Engineer: The target is a helix-turn-helix transcriptional regulator from Gammaproteobacteria, possibly just one domain: MLTPLRKLREQQKVTINELSQAVGIDVGNLSRIERGLQRASFERAQRIADFFSKKISVMEIIYPEHRQ

The starting binder is a nanobody, numbered sequentially along its chain: QVQLVESGGGLVQAGGSLRLSCAASGLTSSLKTMAWFRRAPGKEREFVAAILLAIERTYYADSVKGRFTISRDHAKNTVSLQMNSLRPEDTAVYYCAASKGSLLDDPYRPDAYDYWGQGTRVTVSA

The two are predicted to dock like this:
Amino acid sequence: MLTPLRKLREQQKVTINELSQAVGIDVGNLSRIERGLQRASFERAQRIADFFSKKISVMEIIYPEHRQ
Amino acid sequence: QVQLVESGGGLVQAGGSLRLSCAASGLTSSLKTMAWFRRAPGKEREFVAAILLAIERTYYADSVKGRFTISRDHAKNTVSLQMNSLRPEDTAVYYCAASKGSLLDDPYRPDAYDYWGQGTRVTVSA
């Protein structure tokens, strides 16, 4: 599943390793979160949304199925 | 809460080099973007270079590409601007700026920056 997070990360040309470094979440967890295979915690979703200057919401990260 | 202090300015002959440094202190963990701007006498501030601290992505004004390099020193929490092949047109007061935002696609605007240093003067003689 190509989540809103995955689309935004690729649009901004940020690698998954760069995002991992920026938000303090390991690559495995980020990969599963952005593929819709793992639910992001609220705290992790906040760090991700903050990195992207709120171009993606916490809700879009936690519940990607509602935003296609 | 964040103080920015520039250093390294001075007088240099055309074709020469200078290295500016910007030291950040205070609540620096909130900073995501740092940049250099400059103001020549009688002109508005103009963007020179920026760096996203977390991923070290860099941005440059067209007028300085290939001559200036912005970099981060993780050990000292500083950002530097290496200025090579200086021209008289580079004469200005250089300001360090910092933002709490990741300015991924808009690091160029002064109003995106929350903190500013006092400036350091660079004079390039012909």

Where does it sit?

Analyst: Against target helix residues including Q12, E18, A22 and F51, and loop residues including K13, S53 and K55. All structures and binding effects here come from prediction, not laboratory measurement.

Engineer: The first candidate changes that starting template with K32Y in CDR1, R57Y in CDR2 and S102Q in CDR3. K32 grazes target D50, R57 hydrogen-bonds to the target's Q12 and K13 backbone, and S102 to target F51 and S53. Gain, loss, or wash?

Analyst: A predicted loss. No reliable pose emerges to explain it.

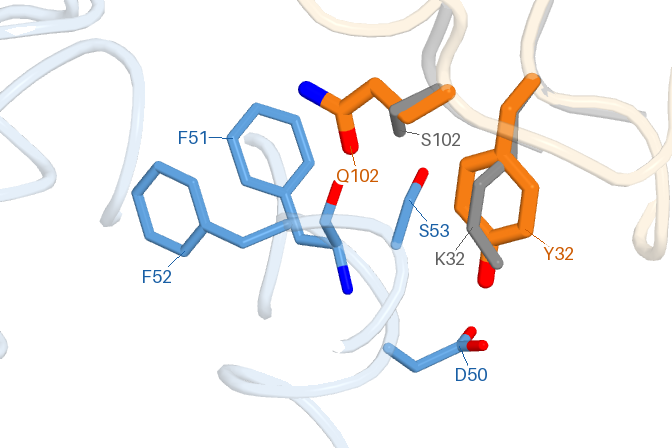
S102Q and K32Y overlaid on the template's pose near target D50 and F51, with old side chains gray, new ones orange and target residues blue. In every panel, a dashed line is a polar contact in that particular model; the text follows the consensus of the predictions, so the two can differ.

Engineer: Next come A54V in CDR2, and G101E and S102N in CDR3. A54 contacts target Q21 and A22, G101 skims target S53, and S102 bonds as before. Should I expect binding to change?

Analyst: Yes, for the better in the model, so this becomes the template. E101 gains a hydrogen bond to target S53, a possible contributor. V54 retains alanine's contacts, and N102 hydrogen-bonds to target F51's backbone.

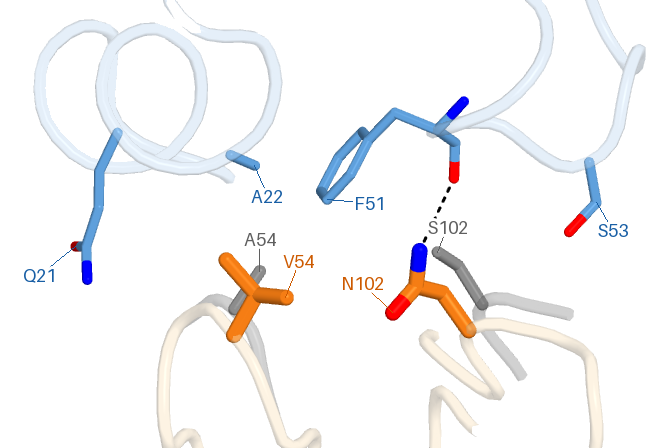
S102N and A54V beside target Q21, A22, F51 and S53.

Engineer: Categorise L52I, E56D, R57K and D105L together. CDR2's L52 and E56 lack lasting contacts. R57 now also salt-bridges target E18, while CDR3's D105 bonds to target Q12 and K55.

Analyst: Predicted affinity-enhancing, and all carry forward. I52 and D56 stay uninvolved, while K57 holds target K13 and E18. L105 rests against target Q12, V54 against target F51, and I55 against target A22. Added nonpolar packing may outweigh the lost salt bridge to target K55.

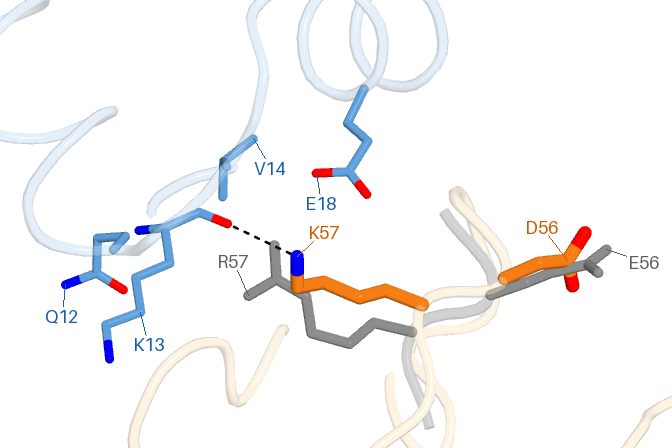
R57K and E56D near target Q12, K13 and E18.

Engineer: E101A, N102V and L105D replace residues touching target S53, F51 and Q12, respectively. Stronger or weaker than the template?

Analyst: Much weaker, by prediction, with no dependable pose. Removing hydrogen-bonding side chains at 101 and 102 may contribute.

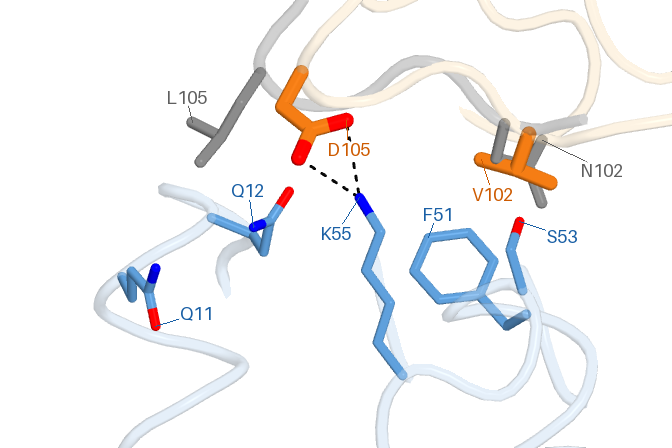
L105D and N102V with target Q12, F51, S53 and K55.

Engineer: Would you expect K57Y, N102I and L105E to help? K57 bonds to target K13 and E18, N102 to target F51, and L105 leans on target Q12.

Analyst: No, they should greatly hinder engagement. The modelled placement is uncertain, though tyrosine lacks lysine's charge and isoleucine lacks asparagine's amide.

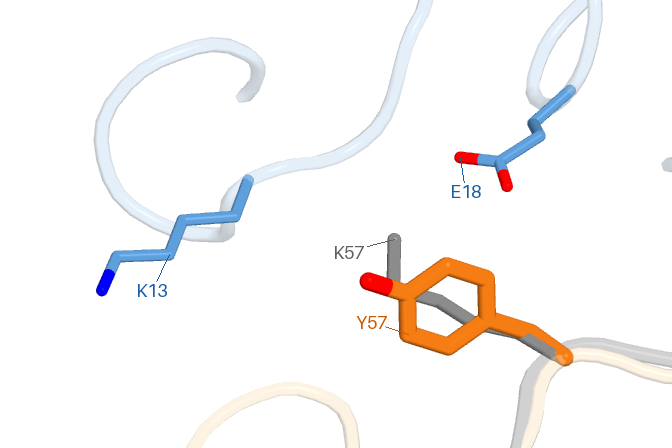
K57Y overlaid on the template's pose beside target K13 and E18.

Engineer: Would P107A disrupt binding? This CDR3 proline has no consistent target contact.

Analyst: No, predicted binding improves greatly, making this the template. A107 also lacks steady contact, but packing appears between I55 and target Q21, K57 and target E18, and E101 and target S53. V54 loses its backbone hydrogen bond to target Q21. Removing proline's rigid ring perhaps lets the loops settle better.

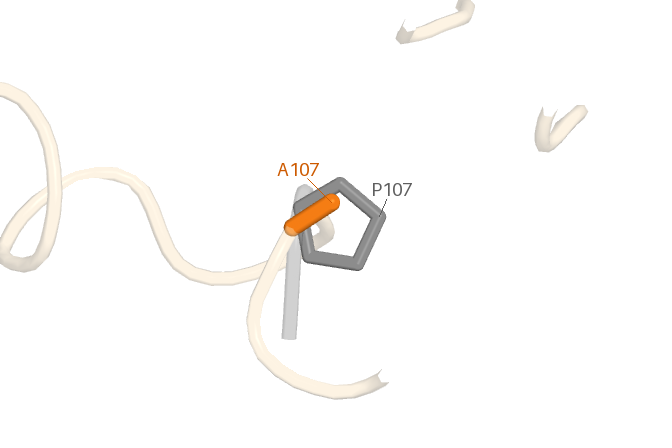
P107A, with no target residue close enough to draw.

Engineer: Quick check on E101D, N102F, L104I and L105I, all in CDR3. E101 contacts target S53, N102 target F51 and S53, and L105 target Q12. L104 nestles among target Q12, V14, F51 and F52. Gain, loss, or wash?

Analyst: A large predicted loss. F102 reaches target A22 and I105 target K55, but the hydrogen bonds at 101 and 102 vanish, and I104 misses target F52. The new packing apparently cannot compensate.

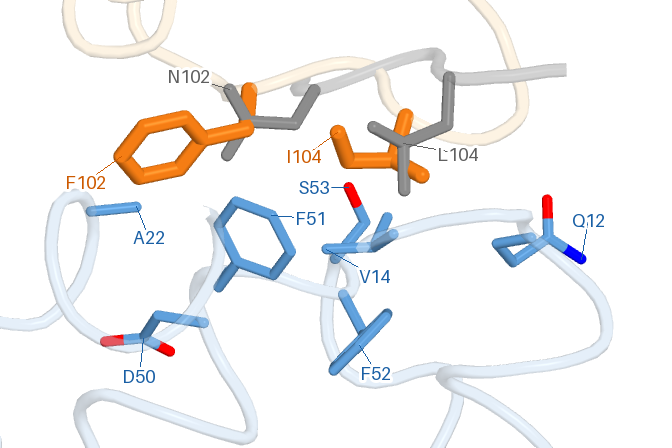
L104I and N102F among target V14, A22, F51 and F52.

Engineer: N102 lies against target F51 and hydrogen-bonds to its backbone, while its own backbone bonds to target S53. Does N102D alone leave binding intact?

Analyst: No, computed binding becomes far worse. D102 still touches target F51 but loses both bonds. Asparagine can donate a hydrogen bond to a backbone carbonyl. Aspartate cannot, and its charge probably fits poorly there.

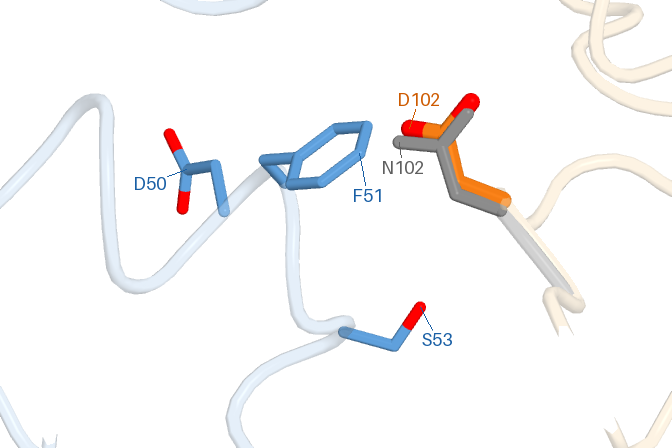
N102D beside target D50, F51 and S53.

Engineer: Categorise I55M, N102Y and L104V. CDR2's I55 spans target E18, Q21, A22 and F51, N102 bonds to target F51 and S53, and L104 covers the patch around target F52.

Analyst: Strongly affinity-reducing, as modelled. Without a trustworthy pose, contacts cannot say why.

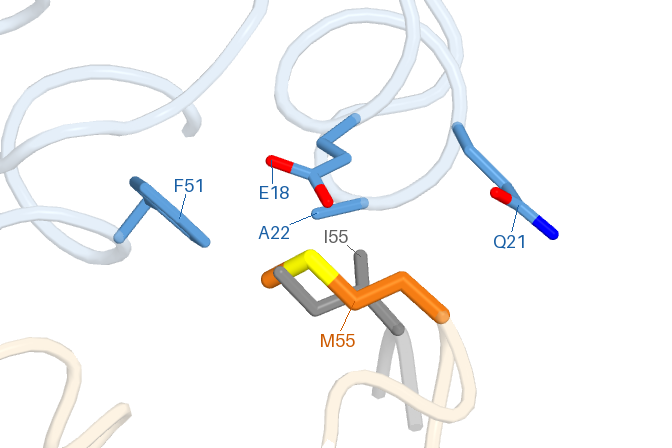
I55M with target E18, Q21, A22 and F51.

Engineer: L104Q alone replaces the leucine touching target Q12, V14, F51 and F52. Stronger or weaker?

Analyst: Predicted to be far weaker. Q104 keeps only target Q12, suggesting that a polar amide is a poor partner for the greasy valine and phenylalanines.

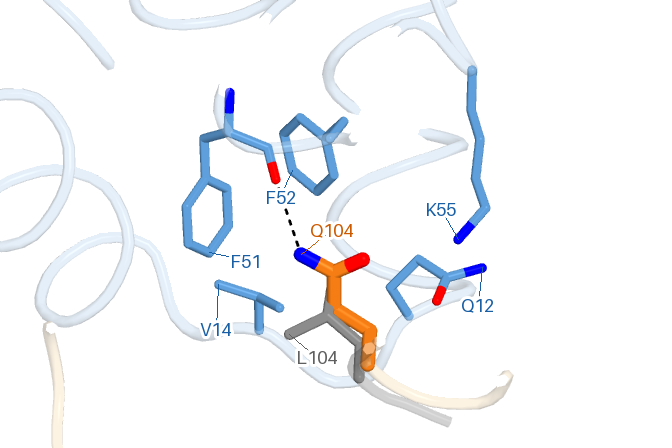
L104Q near target Q12, V14, F51 and F52.

Engineer: Would V54H, K57H, L104F and L105T help? V54 touches target A22 and F51, K57 target K13 and E18, L104 that greasy patch, and L105 target Q12.

Analyst: No, they are expected to hinder engagement severely. No convincing pose forms, so crowding or lost charge is only a guess.

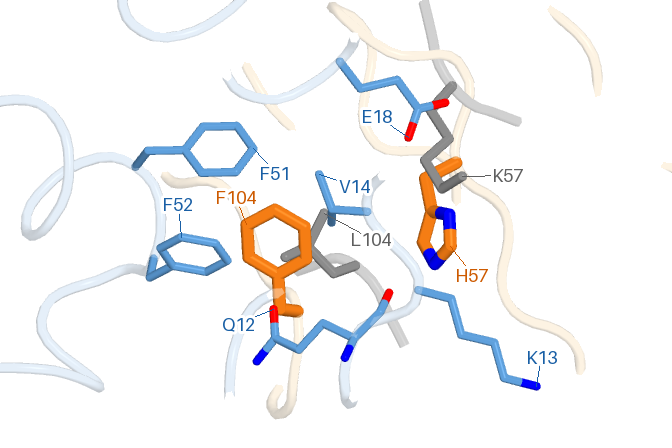
L104F and K57H with target K13, E18, F51 and F52.

Engineer: Would L103T disrupt binding? This CDR3 leucine only brushes target Q12.

Analyst: No, predicted binding looks undisturbed, and the template stays. T103 is equally peripheral, which probably explains the tolerance.

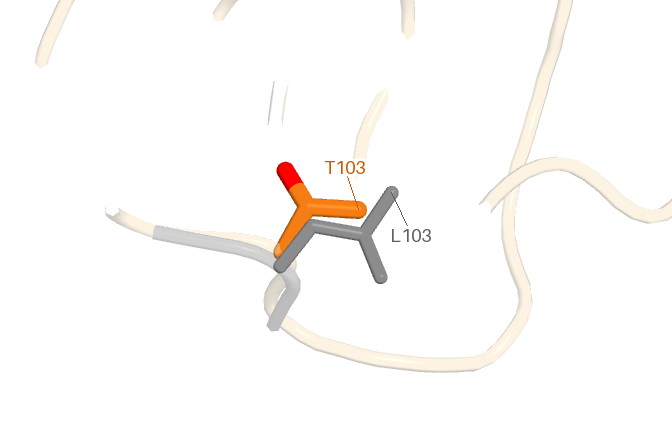
L103T, with no target residue near enough to show.

Engineer: K57R restores arginine where lysine bonds to target K13's backbone and both salt-bridges and lies against target E18. Gain, loss, or wash?

Analyst: A computed loss. R57 keeps both polar links but loses the packing, and I55 leaves target Q21 and F51. With charge unchanged, arginine's bulkier tip may be shifting CDR2.

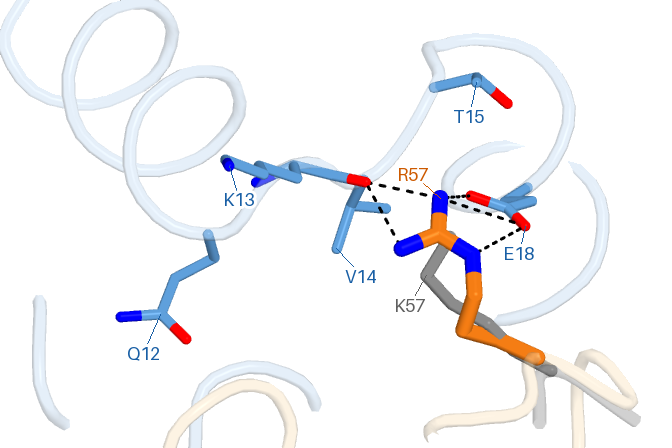
K57R beside target K13 and E18.

Engineer: Should V54A, K57R and E101G leave binding intact? The template's residues meet target A22 and F51, K13 and E18, and S53, respectively.

Analyst: No, the prediction is much worse. A54 trades its packing for a backbone bond to target Q21, R57 keeps only its polar links, and G101 scarcely reaches target S53. I55 also loses contacts, so both loops plausibly loosen.

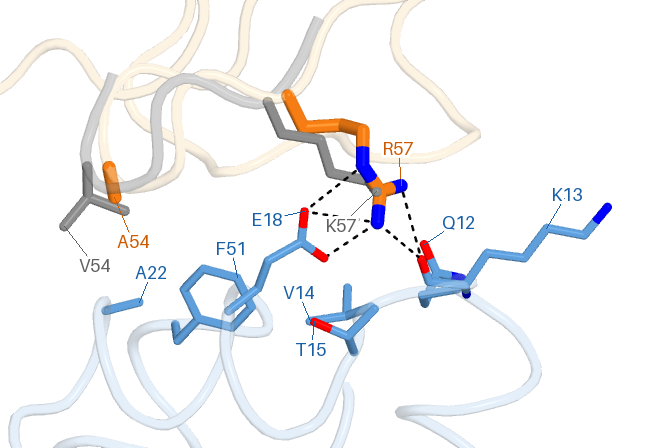
K57R and V54A near target K13, E18, A22 and F51.

Engineer: Categorise E101G, L105D and D106A. E101 bonds to target S53, L105 touches target Q12, and CDR3's D106 salt-bridges target K55.

Analyst: Predicted affinity-reducing. D105 hydrogen-bonds to target Q12 and takes over the salt bridge that A106 cannot make. That may not offset G101's missing bond and K57's lost packing against target E18.

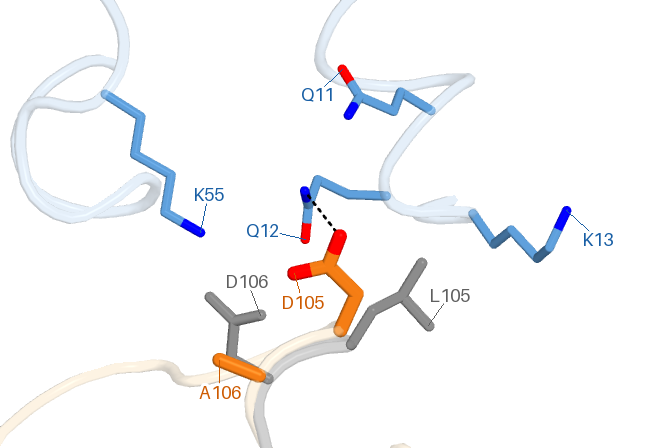
L105D and D106A beside target Q12 and K55.

Engineer: E101A, N102V, L105D and D106E alter the partners of target S53, F51, Q12 and K55, respectively. Stronger or weaker?

Analyst: Far weaker in the model. D105 and E106 both salt-bridge target K55, but the side-chain hydrogen bonds at 101 and 102 disappear, along with some CDR2 packing. Extra charge pairing seems a poor substitute.

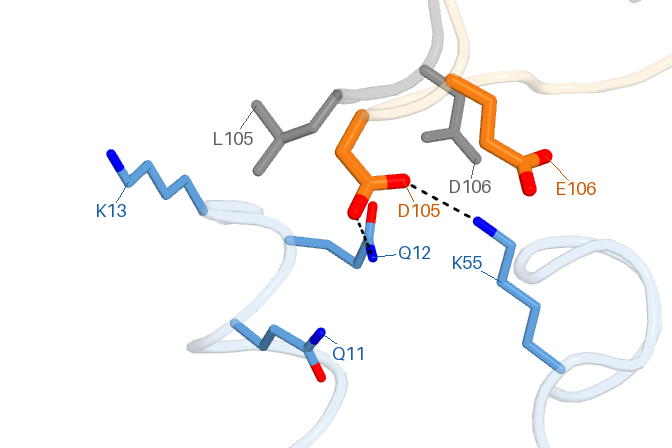
L105D and D106E near target Q12 and K55.

Engineer: Which design comes out best?

Analyst: The template carrying L52I, A54V, E56D, R57K, G101E, S102N, D105L and P107A. Its interface is confidently modelled, and its predicted binding far exceeds the starting design's: QVQLVESGGGLVQAGGSLRLSCAASGLTSSLKTMAWFRRAPGKEREFVAAIILVIDKTYYADSVKGRFTISRDHAKNTVSLQMNSLRPEDTAVYYCAASKENLLLDAYRPDAYDYWGQGTRVTVSA

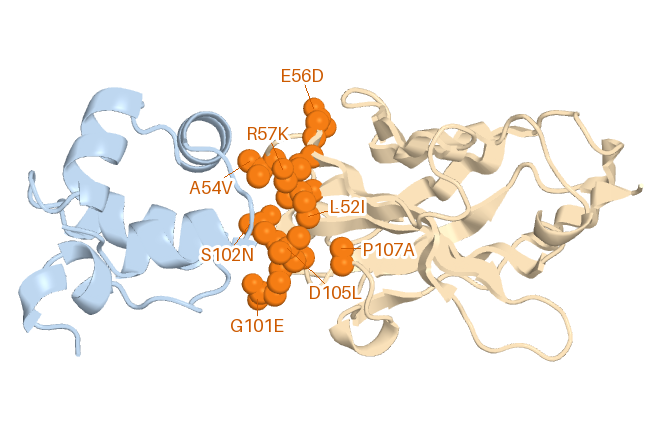
The final complex, with the target pale blue, the binder pale orange and side chains differing from the start as orange spheres.

Engineer: What does this target want from a binder?

Analyst: The predictions favor nonpolar packing around target F51, flanked by polar links. Single changes support leucine at binder position 104 for the hydrophobic patch, asparagine at 102 for target F51's backbone, lysine over arginine at 57 beside target E18, and alanine over proline at 107.

With less direct evidence, they favor nonpolar V54, I55 and L105, a hydrogen-bonding E101, and acidic D106 opposite target K55. Binder position 103 tolerates threonine. They argue against glutamine at 104 and aspartate at 102, and every candidate with a hydrophobic or aromatic residue at 102 fares much worse, though always alongside other changes.